# Designing a minibinder against a DsrE/DsrF protein

The target is an intracellular sulfur oxidation protein of the DsrE/DsrF family from Rhodobacterales, or possibly one domain of it. Its site spans helices, strands and loops, and the binder is a 63-residue miniprotein with two helices.

Target sequence: MLRIFLLVTTLFSFSATAWASSGVDKLLNAEKAPVGVVFEVVEGDQFALDWALPHIQAQSERLKARFPAIKIAVVTHGNEQFGLAKSLESPKAERIKTLAASLSRSGTPVHVCGGHADARGIPHDIFPEYIEVAPSGPAQITAYRNEGYALVILQKP

Starting binder: SEEKRRKREDHIRFLMNQTEEKKRILREARESGEITEEEQRELLKRFLFFLKPEIEYIFKILA

Computed backbone of the complex, before any changes:
């Protein structure tokens, strides 16, 4: 008469861990480190870096604990890259810029896509000085992969 | 105007180039075993969904 309740609770447990089984988990289990890891963010939400950058920071710490010499880079090239604009003063924008500055200071380059800004008619100097403006986000990713970086694509949880 | 038409064409060209580069990156990740074929399809679908605000920009701002 009511043995259906046990199946529902199991499904919730598995949904919570899907994000944690990202490409970083595969790299942590590899016999050899890649030269580095390049994280890609492409989102429609202007403030998506508010969830993406903390995740990248946490995954970078896991990677460096396993592989102390590993290099980390970030390429953001969707609409969310504009959440880094100097003039944005919302609480989310301030968290995004604070964390991006921290990543840059710790030796993790944060790249935005100049081509995307050009397509929108947005001047490159809207980005803080610690942000690296690449000619093309995908081209920058390709350059990192050619240097031996593994690609990890961020997905919203 | 002629300037708006040029901007639309440039923006369309940008989106086409980004899409082709993304397809290539995902294909290479699939071939290297970094992602599965199912993950490749899902990631491409998510990228194409990102194009929605860019398409809206073309037709609402640059039209």
């Amino acid at each position: 008469m009511l043995r259906i309740f046990l199946l529902v609770t199991t499904l919730f447990s598995f949904s919570a861990t899907a994000w944690a089984s990202s490409g970083v988990d595969k790299l942590l289990n590899a016999e050899k480190a890649p030269v580095g890891v390049v994280f890609e963010v492409v989102e429609g939400d202007q403030f998506a870096l508010d969830w993406a950058l903390p995740h990248i920071q946490a995954q970078s710490e896991r990677l460096k604990a396993r592989f102390p010499a590993i290099k980390i880079a970030v390429v953001t090239h969707g609409n969310e890259q504009f959440g880094l604009a100097k003039s944005l003063e919302s609480p989310k924008a301030e968290r995004i810029k604070t964390l991006a500055a921290s990543l840059s200071r710790s030796g993790t380059p944060v790249h935005v896509c100049g081509g995307h800004a050009d397509a929108r008619g947005i001047p490159h100097d809207i980005f803080p000085e610690y942000i690296e403006v690449a000619p093309s986000g995908p081209a920058q990713i390709t350059a990192y992969r050619n240097e031996g970086y593994a690609l990890v694509i961020l997905q919203k949880p | 105007s002629e300037e708006k038409r040029r901007k639309r064409e440039d923006h369309i060209r940008f989106l086409m180039n980004q899409t082709e580069e993304k397809k290539r990156i995902l294909r290479e990740a699939r071939e290297s075993g970094e992602i599965t074929e199912e993950e490749q399809r899902e990631l491409l679908k998510r990228f194409l969904f990102f194009l929605k605000p860019e398409i809206e920009y073309i037709f609402k701002i640059l039209a």

Initially, binder helix 1 runs past the target's A119, P138 and R145, while helix 2 meets the target's V42, H116, R120 and I153. All structures and outcomes here come from computation, with nothing measured in the laboratory. Each variant carries substitutions in the binder and is compared with the parent, the best design up to that point.

## Helix 2 and the end of helix 1

How would you rate F50W for predicted binding?

Result: Neutral, most likely. In helix 2, F50 rests against the target's V42, G78 and H116. Tryptophan keeps these contacts and reaches target E43, so there seems to be room for a larger ring but no reward. The parent stays.

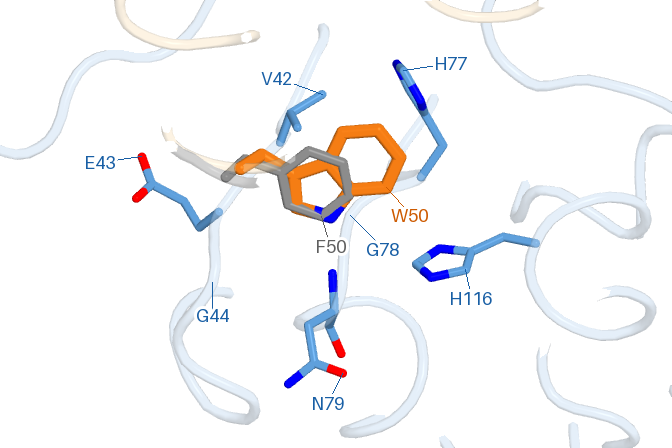
F50W near target V42, E43, G78 and H116, with the old side chain gray, the new one orange and target residues blue. Throughout, dashed lines are the polar contacts of just the one model drawn; only those that persist from model to model count as bonds in the text.

Should L43V be adopted to improve predicted affinity?

Result: No; it is predicted to undermine binding. L43 in helix 2 lies against the target's I153 and Q155. Valine is shorter and less suited to a helix, which may matter, but the variant has no reliable modelled placement from which to read contacts. It is dropped.

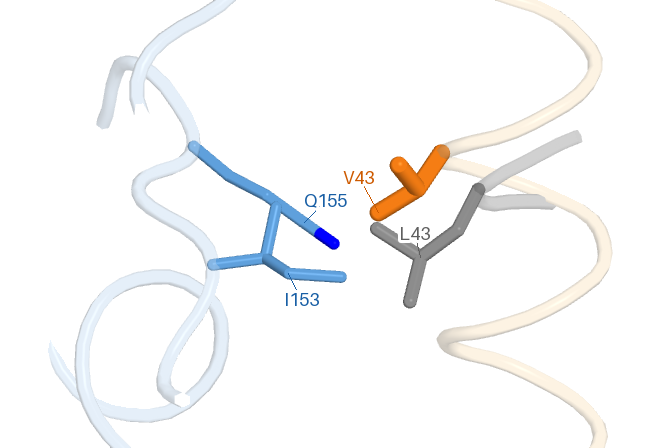
L43V with target I153 and Q155.

Is the A29M variant predicted to bind more strongly or more weakly than the parent?

Result: Far more strongly, by prediction. A29 in helix 1 only grazes the target's R145, whereas methionine reaches target L151. Its flexible, nonpolar chain plausibly suits that strand surface. Elsewhere, binder E21 replaces R24 as hydrogen-bond partner to target T142, among other rearrangements. This variant becomes the parent.

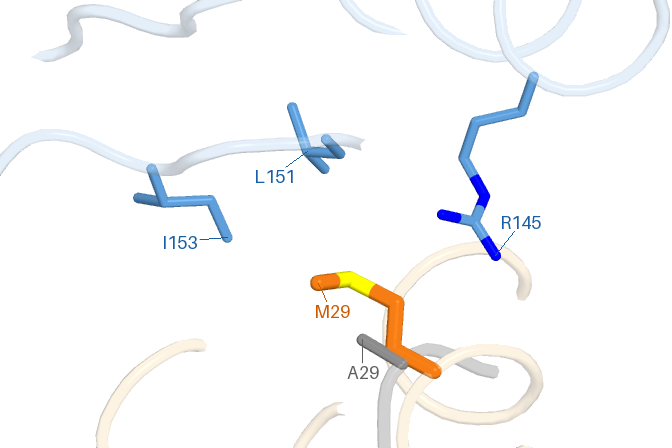
A29M with target R145, L151 and I153.

Does the L43H variant hold the target as well as the parent in the model?

Result: Yes, and it is predicted to hold better. Leucine and histidine both lean on the target's I153, so the contacts do not explain the gain. A flat, partly polar ring may simply suit this spot. L43H is carried forward.

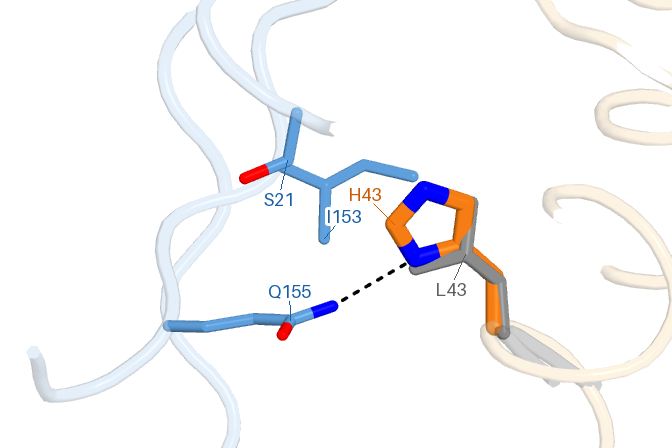
L43H with target S21, I153 and Q155.

In which direction does F47V shift predicted affinity?

Result: Downward; computed affinity drops. In this parent, F47 in helix 2 touches the target's H77, while valine finds no lasting partner. The cause could be the lost contact or valine's poor fit to a helix, and this variant cannot separate them. F47 stays.

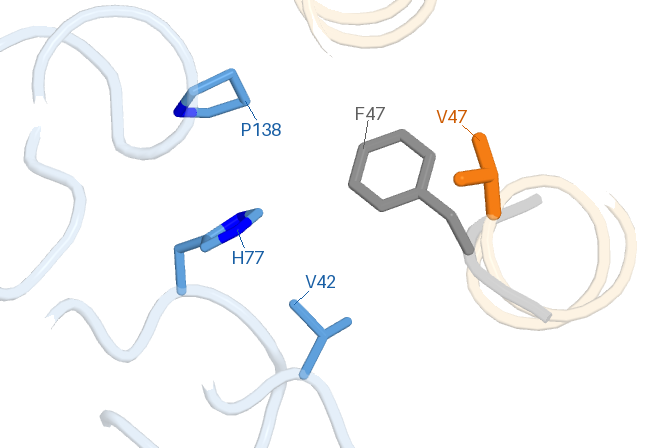
F47V with target V42, H77 and P138.

What verdict would you give E42R for modelled binding?

Result: Neutral; predicted binding is flat. Binder E42 in helix 2 has no persistent target contact, and arginine adds a hydrogen bond to target Q155. Such a bond may be worth little where water can serve equally well. The parent is unchanged.

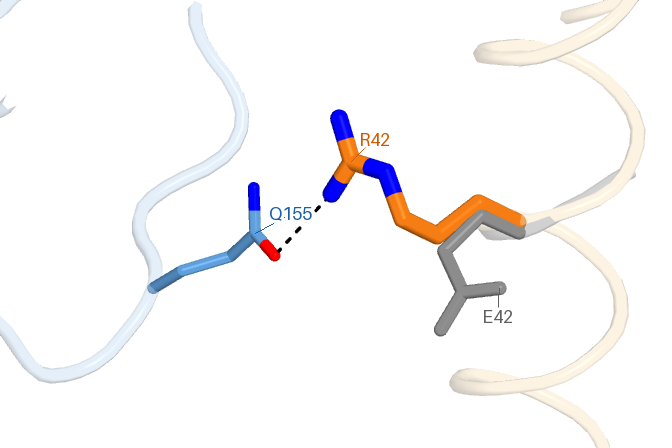
E42R with target Q155.

## Around the target's A119 and V42

How would you rate H11G/L62W for predicted binding?

Result: Beneficial, most likely. H11 in helix 1 touches the target's D118 and A119 and hydrogen-bonds to the D118 backbone; glycine only brushes A119. In helix 2, tryptophan replaces a leucine that has no stable contact, hydrogen-bonding to the target's A119 backbone and covering G121.

Binder Q18 also gains a hydrogen bond to target H77, while binder F47 and I58 reach target V42 and A119, respectively. Neither substitution can be credited alone, and both enter the parent.

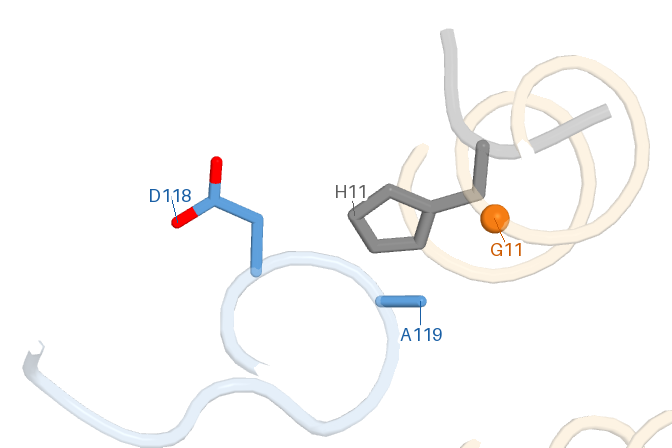
H11G with target D118 and A119.

Should F50I/I58M be adopted to improve predicted affinity?

Result: Optional; predicted binding seems unaffected. In helix 2, isoleucine keeps F50's contacts with target V42, E43 and G44, and methionine keeps I58's with target A119 and R120. Nonpolar bulk may be enough at both positions, even though the hydrogen bonds to target H77 and T142 disappear. The pair is not kept.

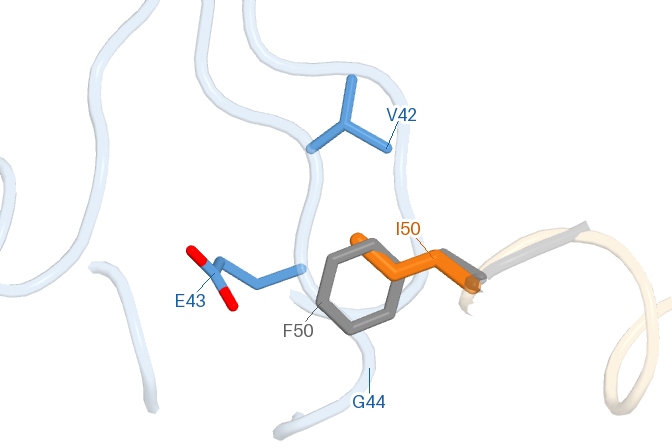
F50I with target V42, E43 and G44.

## Along helix 1

Is the Q18E variant predicted to bind more strongly or more weakly than the parent?

Result: Neither; it is predicted to bind about equally. Glutamate stays against the target's P138 and trades glutamine's hydrogen bond to target H77 for one to S136. Their similar shapes probably make this an even exchange. Q18 remains.

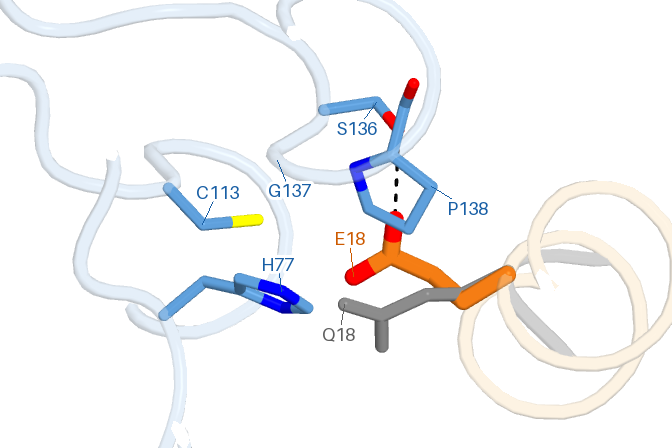
Q18E with target H77, S136 and P138.

Does the K22Q variant hold the target as well as the parent in the model?

Result: Yes, about as well by prediction. Lysine's salt bridge with target E40 becomes a hydrogen bond, and binder F47 loses touch with target H77. A neutral polar partner appears sufficient for this acid. The parent keeps K22.

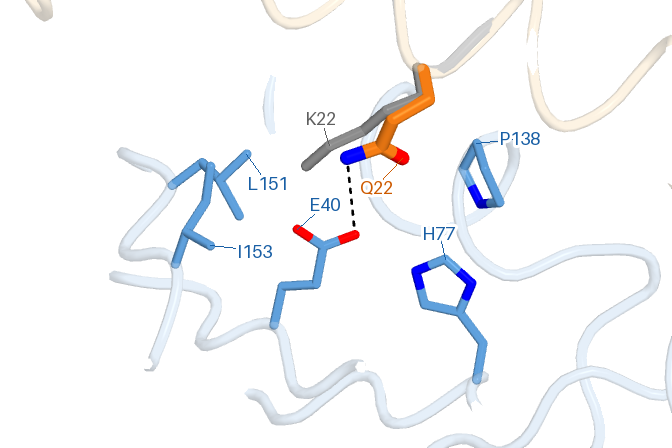
K22Q with target E40, H77 and P138.

In which direction does F14N shift predicted affinity?

Result: Downward; computed affinity falls. F14 spreads across the target's C113, G115, H116 and S136, while asparagine retains only G115. Binder Q18 also loses its bond to target H77. A small polar group probably cannot cover the surface that glycine leaves open to a broad ring. F14 stays.

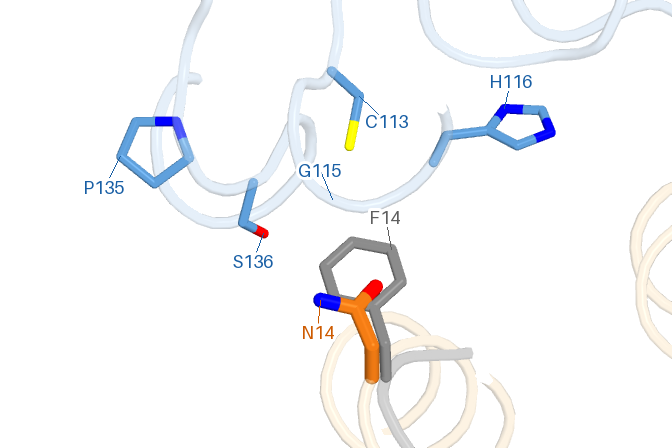
F14N with target C113, G115, H116 and S136.

What verdict would you give M29E for modelled binding?

Result: Unfavourable; predicted binding goes down. Glutamate still touches target L151 and forms a salt bridge with target R145, but binder E34 loses its own bridge to that arginine. Binder F47 and I58 also lose contacts with target H77 and R120. The substitution seems to reassign an existing bridge while putting charge beside a nonpolar residue. M29 is retained.

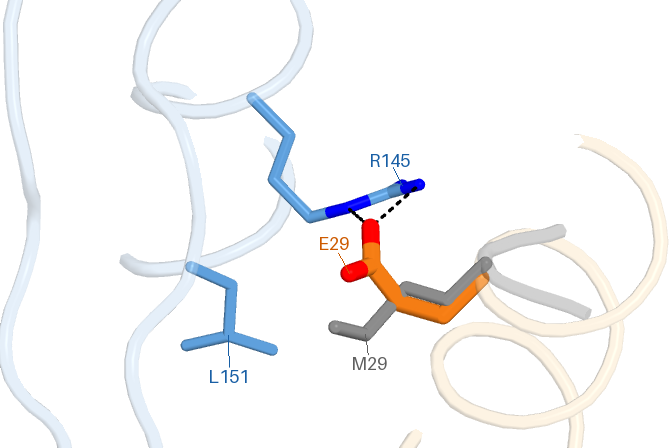
M29E with target R145 and L151.

How would you rate G11S for predicted binding?

Result: Neutral, most likely. Where glycine skims the target's A119, serine settles against it and hydrogen-bonds to its backbone, while binder I58 slips off target R120. Either small residue seems acceptable here, and the parent keeps glycine.

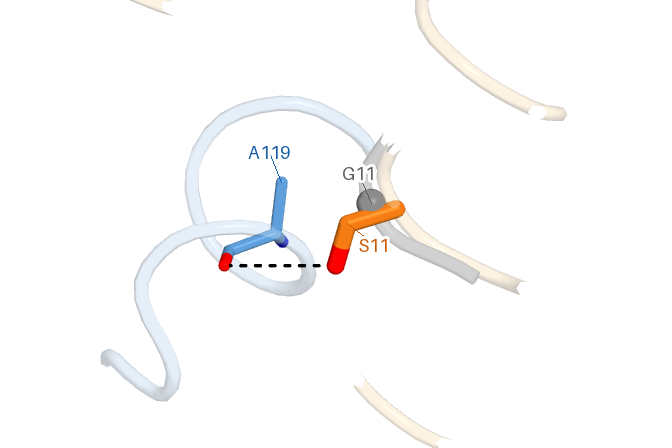
G11S with target A119.

## The target's strands, R120 and V42

Should E39Y be adopted to improve predicted affinity?

Result: No; it is predicted to undermine binding severely. E39 in helix 2 forms a salt bridge with target K26. Tyrosine instead lies against target I153 and Q155 and hydrogen-bonds to the L154 backbone.

The whole binder shifts. Its F14 leaves target C113 and G115 for A139, and its Q18 loses target H77. The new contacts apparently cannot repay the lost bridge and the displacement, so E39 stays.

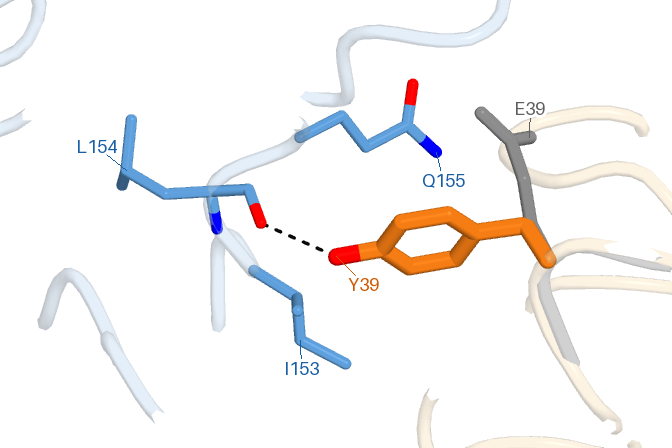
E39Y with target I153, L154 and Q155, the old binder overlaid on the new pose.

Is the Y57Q/W62I variant predicted to bind more strongly or more weakly than the parent?

Result: Far more weakly, by prediction. In helix 2, glutamine still meets target R120 as Y57 does, though binder I58 loses that contact. Isoleucine gives up both W62's hydrogen bond to the target's A119 backbone and its contact with G121. Losing tryptophan is a plausible cause, but the polar residue at 57 could contribute. The pair is rejected.

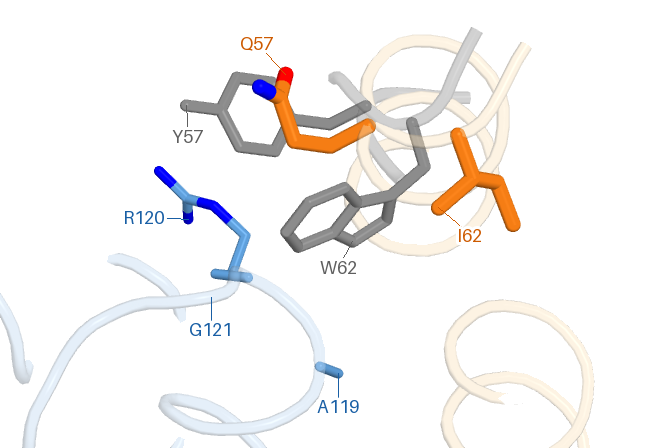
Y57Q/W62I with target A119, R120 and G121.

Does the R24K/I58V variant hold the target as well as the parent in the model?

Result: Yes, about as well by prediction. Neither arginine nor lysine at position 24 in helix 1 keeps a target contact. At 58, the shorter valine retains target A119 but loses R120, and binder Q18's bond to target H77 lapses. These losses seem tolerable, and the parent stands.

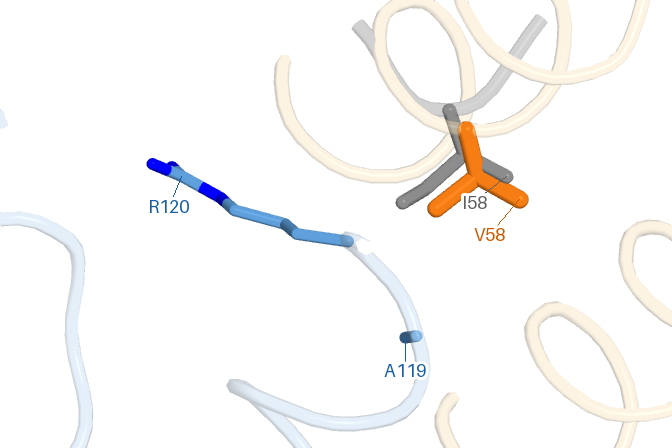
I58V with target A119 and R120.

In which direction does M29W shift predicted affinity?

Result: Sharply downward; computed affinity drops a long way. Tryptophan keeps methionine's contact with target L151 and adds I153, but binder R46 loses its hydrogen bond to the target's V42 backbone. The rigid ring may be too bulky to let the helices sit as before. M29 stays.

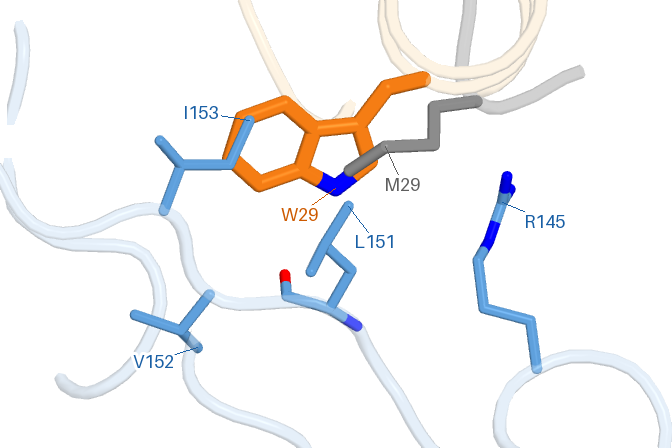
M29W with target R145, L151 and I153.

What verdict would you give Y57L for modelled binding?

Result: Neutral; predicted binding is flat. Leucine rests on target R120 as tyrosine does, while binder I58 loses that contact. An aromatic ring thus seems unnecessary at 57. This adds to the suspicion on W62I in the earlier pair, although leucine is no test of glutamine. Y57 remains.

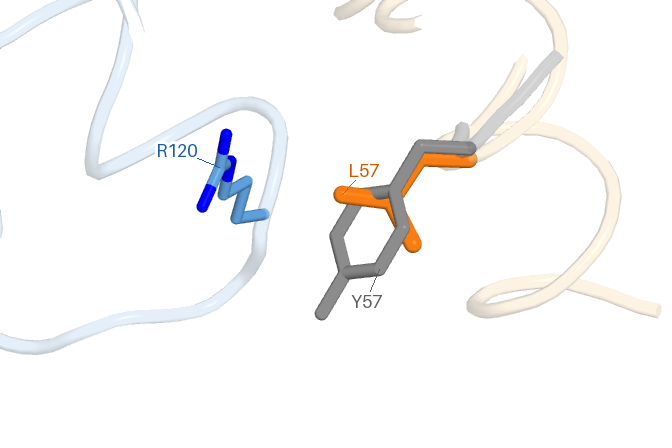
Y57L with target R120.

How would you rate F47S for predicted binding?

Result: Neutral, most likely. Serine gives up F47's contacts with target V42 and H77, and binder Q18's bond to H77 goes too. Lost contact alone therefore does not explain F47V's poorer outcome; valine's branched shape or the different parent may. The parent keeps F47.

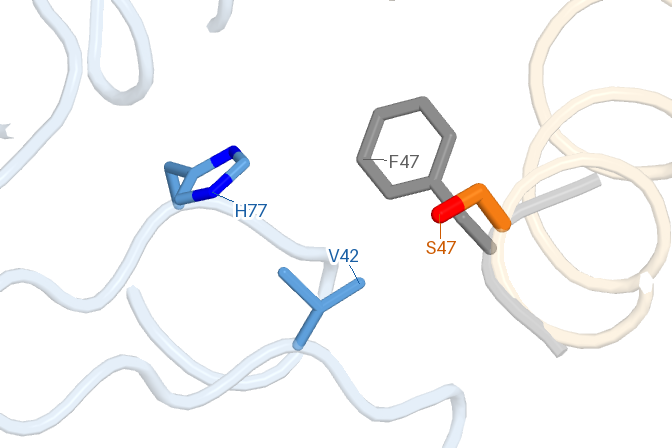
F47S with target V42 and H77.

## The whole interface

The best design carries H11G/A29M/L43H/L62W. It is predicted to bind far better than the starting binder, and its interface is modelled with confidence.

Final binder: SEEKRRKREDGIRFLMNQTEEKKRILREMRESGEITEEEQREHLKRFLFFLKPEIEYIFKIWA

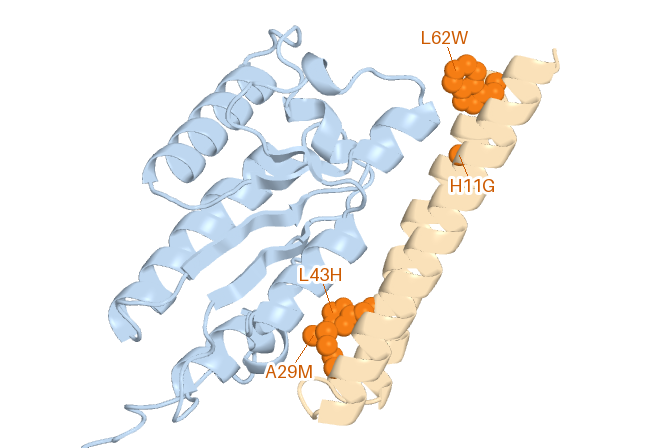
The final complex, with the target pale blue, the binder pale orange and side chains that differ from the start as orange spheres.

## What this target wants from a binder

On helix 1, the predictions favor a broad ring at 14 over the target's G115 and H116, and a flexible nonpolar chain at 29 against target L151. On helix 2, they favor glutamate at 39 facing target K26 and histidine at 43 against target I153. They also favor tryptophan at 62 by target A119 and G121, together with a small residue at 11, although W62 is never tested alone.

Other positions look more forgiving. The models accept large nonpolar residues at 50, tyrosine or leucine at 57, several nonpolar chains at 58, and similar polar residues at 18 and 22. The binder's I25 against target P138 and I141, and its salt bridges from E34, R46 and E54, appear in both the starting and final models but are untested.

The predictions argue against asparagine at 14, glutamate or tryptophan at 29, tyrosine at 39, valine at 43 or 47, and the Y57Q/W62I pair. They favor side chains that fill the available space while preserving the binder's placement, since an added contact often brings no computed gain.